# Mutating a nanobody against maestro heat-like repeat-containing protein family member 7

The target was maestro heat-like repeat-containing protein family member 7 from Galliformes, possibly a single domain of it. The binder was a 121-residue nanobody, numbered sequentially rather than by an antibody scheme.

Target sequence: MDAVLWYKKGNIKETVHSVLLPLLFHMSDETPSVAQASGEALVACAKFLKWKELKQRAREEYIAAIRRCLLHQDKRTVEGYLWQSLPYLKDSQTSIRCEAVTFISEPNPRVPLWALPWQQ

Starting nanobody: QVQLVESGGGLVQAGGSLRLSCTASGYTFPYILRAWYRQAPGKERELVAAIIDDDDILYADSVKGRFTISRDNTKNTVSLQMDSLKPEDTAVYYCNALSVEEPGKSIYVFWGQGTQVTVSS

The site lay mostly on helices, where the target presented hydrophobic Trp83, Leu86, Leu89, Val101 and Ile104, polar Ser105, and positively charged Arg68, Lys90 and Arg97. All structures and binding outcomes here were computed, and none was measured. Each mutant was made from, and compared with, the best design so far, called the working design.

## 1. D56E

D56E made a poorer predicted binder. In CDR2, Asp56 had formed a salt bridge with the target's Arg97, and glutamate kept it while also packing against that arginine. The contacts did not explain the loss, but conserving the charge was evidently not enough.

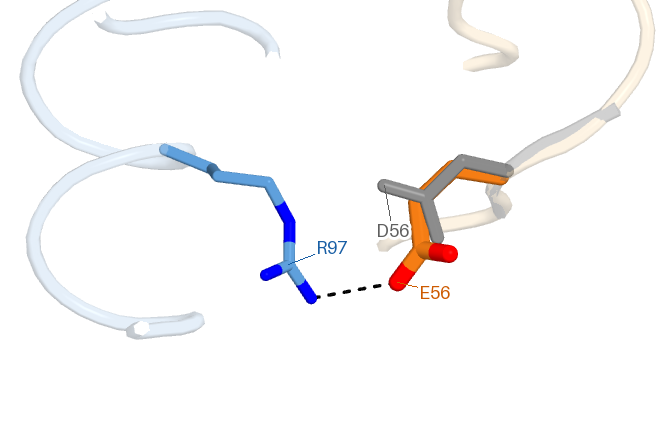
D56E beside the target's Arg97, with the old side chain gray, the new one orange and target residues blue. Dashes in these pictures mark polar contacts in a single prediction; only those that persist from model to model count as bonds in the text.

## 2. D56Q, K105I and S106L

With D56Q, K105I and S106L, predicted affinity decreased. The mutant could not be placed reliably on the target. Glutamine removed the charge that had paired with the target's Arg97, while the CDR3 mutations put hydrophobic groups at positions that had made no steady contact. Any of them could have contributed.

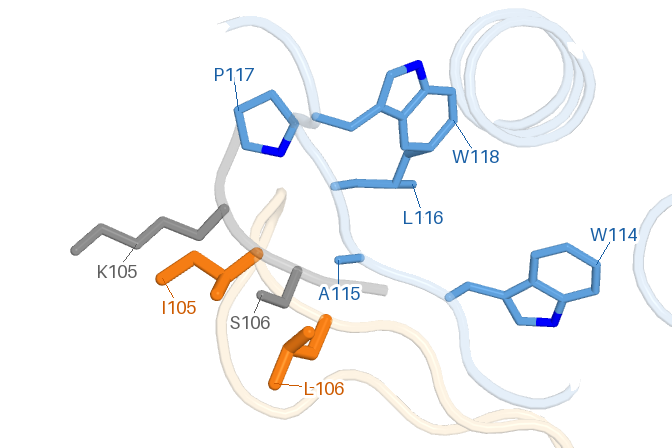
K105I and S106L with the target's Trp114 through Trp118.

## 3. D53I

D53I lowered predicted affinity. Asp53 in CDR2 had packed against the target's Lys90 and formed a salt bridge with it, whereas uncharged isoleucine only grazed it. The binder's Asp54 picked up a salt bridge to that lysine, but apparently did not compensate.

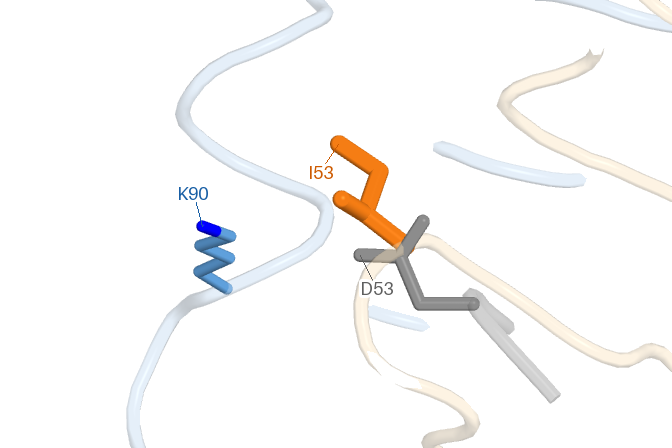
D53I beside the target's Lys90.

## 4. A50I

A50I gave a far poorer predicted binder. Ala50 in CDR2 had lightly touched the target's Val101, and with isoleucine no dependable pose emerged. A bulky, branched side chain may have been too much for this space, even opposite a hydrophobic partner.

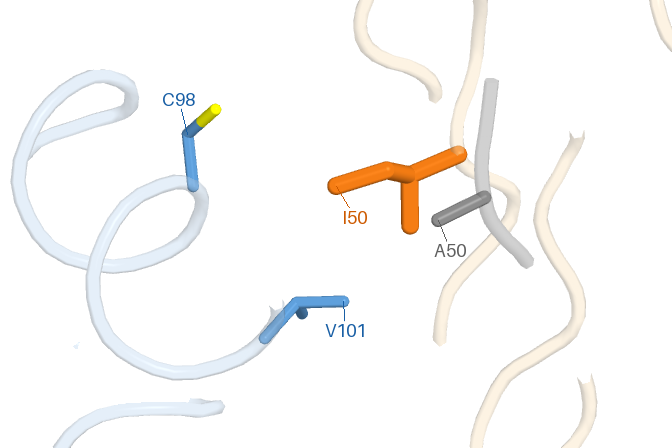
A50I with the target's Cys98 and Val101.

## 5. I32M, L98E and I107V

Predicted affinity fell sharply with I32M, L98E and I107V, and the binding mode became uncertain. Ile32 in CDR1 had brushed the target's Leu86 and Leu89, while in CDR3, Leu98 had packed on the target's Ile104 and Ile107 on its Trp83. Placing a charge against this hydrophobic surface was a plausible cost, though L98E was not tested alone.

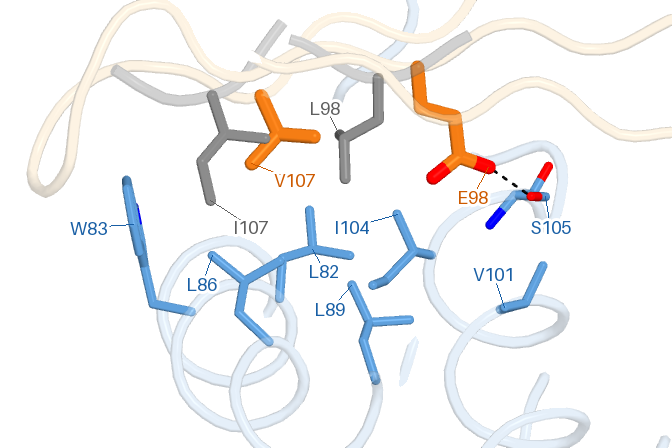
I107V and L98E with target residues including Trp83, Leu86 and Ile104.

## 6. L33M, D53N and L58D

The mutant carrying L33M, D53N and L58D was a much poorer predicted binder. It had no trustworthy pose. Previously, Leu33 in CDR1 had rested on the target's Val101, Asp53 had paired with its Lys90, and Leu58 in CDR2 had lain against its Arg97 and Cys98. With packing and charge altered together, no single cause could be identified.

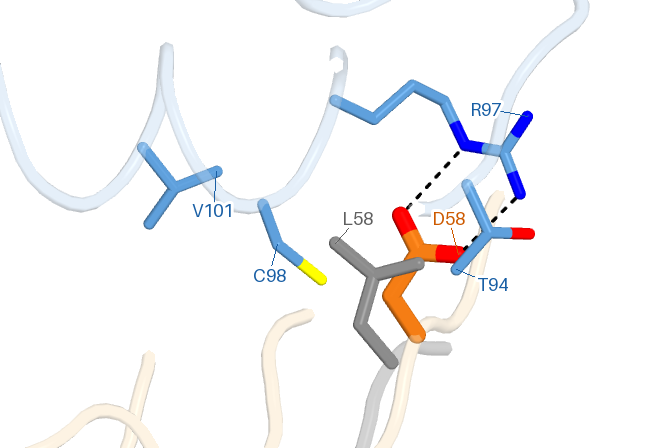
L58D with the target's Thr94, Arg97, Cys98 and Val101.

## 7. L98A

L98A increased predicted affinity by a large margin. Leucine at this CDR3 position had packed against the target's Ile104, which alanine hardly reached. Elsewhere, the binder's Asp55 gained a salt bridge with the target's Lys90, and the binder's Lys105 gained a backbone hydrogen bond with the target's Trp83. Leucine may have crowded the interface, so that a small, uncharged replacement let the surrounding loops settle. This mutant became the working design.

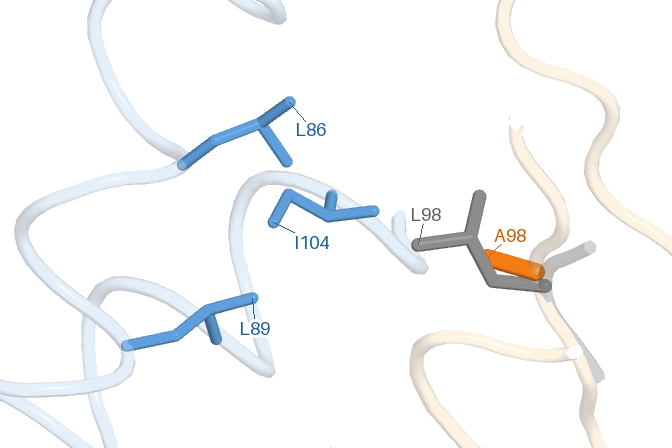
L98A with the target's Leu86, Leu89 and Ile104.

## 8. S106R

S106R left predicted affinity about the same. Ser106 in CDR3 had no steady partner, and arginine brought a positive charge close to the target's Lys75. That potential repulsion carried no evident cost, perhaps because both side chains were flexible. Serine was retained.

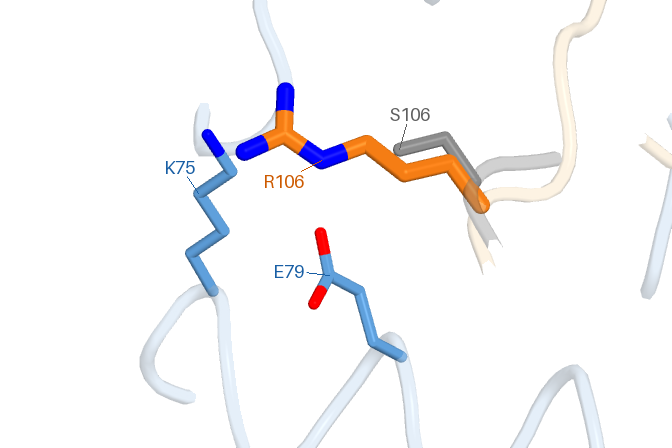
S106R with the target's Lys75 and Glu79.

## 9. I52L

I52L was neither a better nor a poorer predicted binder. Ile52 in CDR2 had packed on the target's Leu89 and Val101, while leucine kept only the Leu89 contact. A salt bridge to the target's Lys90 also passed from the binder's Asp55 to Asp54. Either hydrophobic isomer seemed to serve, and the working design kept isoleucine.

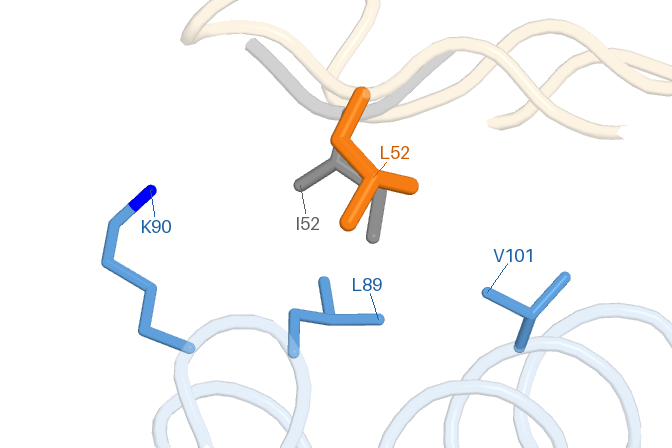
I52L with the target's Leu89, Lys90 and Val101.

## 10. E101N, E102V and V109S

Together, the CDR3 mutations E101N, E102V and V109S made a better predicted binder. The binder's Glu101 had lacked a steady contact, Glu102 had just touched the target's Trp83, and neither replacement found a lasting partner. Ser109 preserved valine's packing on the target's Ser105 and added a hydrogen bond to its backbone, although the binder's Asp55 lost its salt bridge with the target's Lys90.

The new hydrogen bond may have helped, as may the removal of negative charge from the loop. All three mutations entered the working design.

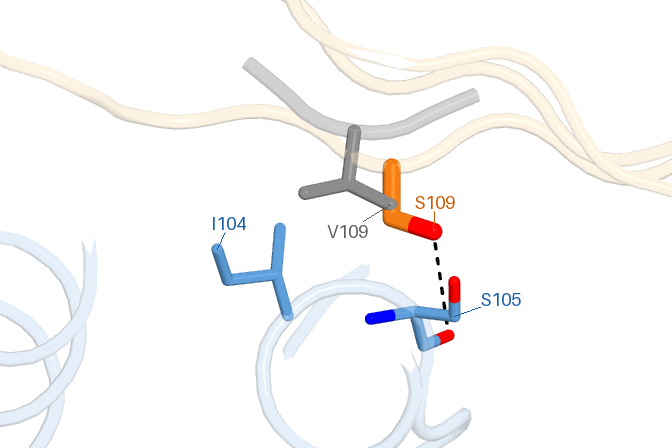
V109S with the target's Ile104 and Ser105.

## 11. D56T, Y108W and S109F

D56T, Y108W and S109F caused a large decrease in predicted affinity. Thr56 gave up the salt bridge with the target's Arg97 and only skimmed its Lys90, which paired with the binder's Asp55 again. In CDR3, Trp108 lightly met the target's Trp114 where tyrosine had made no steady contact. Phe109 traded serine's hydrogen bond for packing on the target's Leu82, Ile104 and Val111.

The binder's Leu47, Asn96 and Ile107 also lost packing on the target's Cys98, Ser105 and Leu86, respectively. The added aromatic bulk apparently could not make up for these losses.

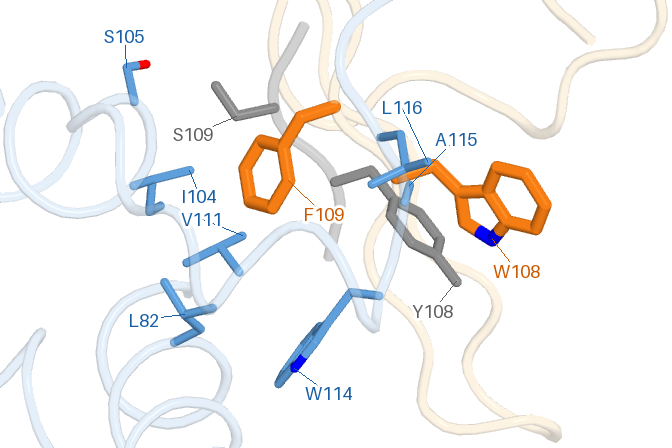
S109F and Y108W with target residues including Leu82, Ile104, Val111 and Trp114.

## 12. N96Y, V100W and S106M

A far poorer predicted binder resulted from N96Y, V100W and S106M, all in CDR3. Tyr96 still packed on the target's Ser105, but asparagine's hydrogen bond to that residue gave way to one with the backbone of the target's Ile104. Trp100 extended valine's packing on the target's Trp83 to Leu86 and Leu89, while Met106, like serine, scarcely touched the target.

The pose shifted. The binder's Leu33 and Ile107 lost packing on the target's Ile104 and Leu86, and its Ser109 lost the hydrogen bond to the target's backbone. The larger side chains probably made their contacts at their neighbors' expense.

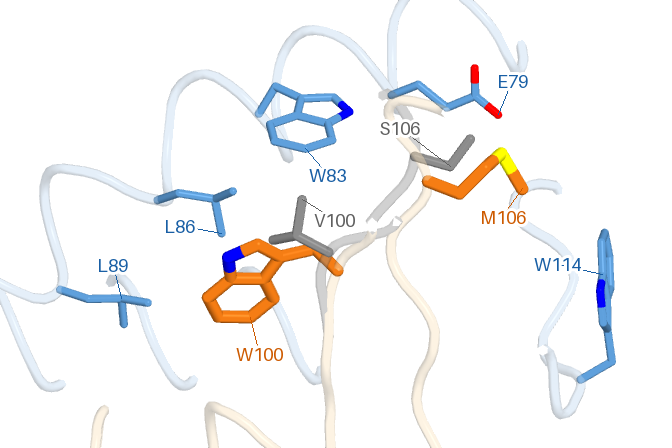
V100W and S106M with target residues including Glu79, Trp83, Leu86 and Leu89.

## 13. I52D, L58D and F110N

Predicted affinity decreased greatly with I52D, L58D and F110N. Asp52 exchanged packing on the target's Leu89 and Val101 for a salt bridge with its Lys90, which the binder's Asp54 and Asp56 also engaged. Asp58 kept leucine's packing partners and formed a salt bridge with the target's Arg97. Position 110 in CDR3 had no steady contact before or after, and the framework's Glu44 lost its salt bridge with the target's Arg68.

Crowded acids must shed water and can repel one another, so the new charge pairs may have been poor substitutes for hydrophobic side chains.

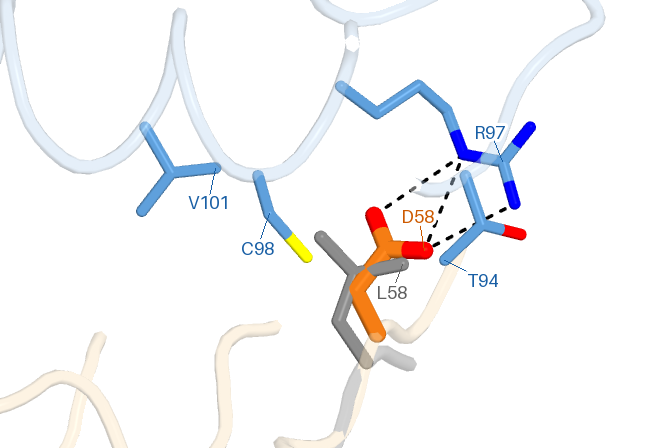
L58D with the target's Thr94, Arg97, Cys98 and Val101.

## 14. A50N, D53E and D56N

The CDR2 mutations A50N, D53E and D56N decreased predicted affinity. Asn50 packed on the target's Val101, as alanine did in the working design. However, Glu53 failed to hold the salt bridge with the target's Lys90, and Asn56 only brushed its Arg97. The binder's Leu58 gained packing on the target's Thr94, while Ile52 lost the target's Val101. The broken salt bridges were a likely, though unisolated, cause.

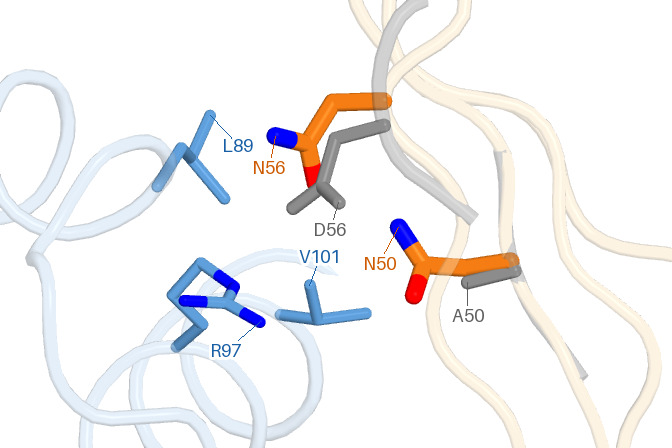
D56N and A50N with the target's Leu89, Arg97 and Val101.

## 15. I32F, V100R and K105R

With I32F, V100R and K105R, predicted affinity increased. In CDR1, Ile32 had only grazed the target's Leu86 and Ile104, whereas Phe32 packed against both and against Leu89. In CDR3, Arg100 lay on the target's Leu86 instead of valine's partner, Trp83. Arg105 kept lysine's packing on that tryptophan without the backbone hydrogen bond.

The phenyl ring plausibly filled an underused hydrophobic space, though its contribution could not be separated from that of the arginines. All three mutations were kept.

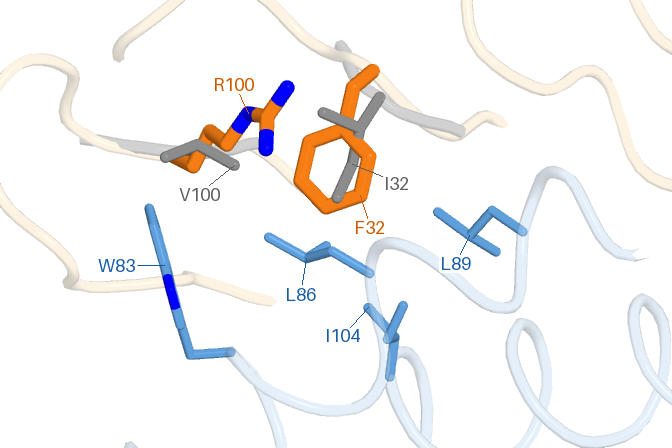
I32F and V100R with the target's Trp83, Leu86, Leu89 and Ile104.

## What the target wanted from a binder

Mutant 15 was the best design overall and a far better predicted binder than the start, with a confidently modelled interface. It carried I32F, L98A, V100R, E101N, E102V, K105R and V109S.

Final nanobody: QVQLVESGGGLVQAGGSLRLSCTASGYTFPYFLRAWYRQAPGKERELVAAIIDDDDILYADSVKGRFTISRDNTKNTVSLQMDSLKPEDTAVYYCNAASRNVPGRSIYSFWGQGTQVTVSS

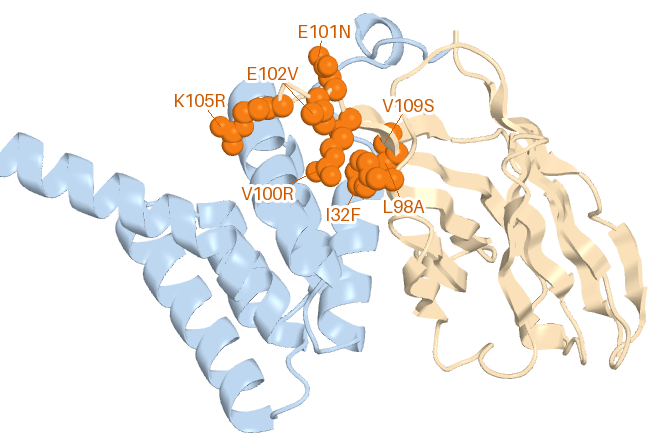
The final complex, with the target pale blue, the binder pale orange and side chains that differ from the start as orange spheres.

The predictions favored hydrophobic cover for the target's Leu82, Leu86, Leu89, Cys98, Val101 and Ile104. The binder supplied it through Phe32, Leu33, Leu47, Leu58, Ile107 and either isoleucine or leucine at 52, while its Arg100 and Arg105 packed on the target's Leu86 and Trp83. Small side chains were favored at binder positions 50 and 98, and alanine at 98 gave the clearest gain from a single mutation.

Around the target's Ser105, the binder's Tyr37, Asn96, Ser109 and Trp111 provided hydrogen bonds. The binder's Glu44, Asp53 and Asp56 paired with the target's Arg68, Lys90 and Arg97, and no mutant that replaced either aspartate did as well.

The predictions argued against branched bulk at binder position 50 and against even glutamate at 56. From combined mutations only, they also cautioned against acids in place of hydrophobic residues at 52, 58 and 98, and large aromatics at 96, 100 and 109. New contacts were a poor bargain when established ones were lost to make them.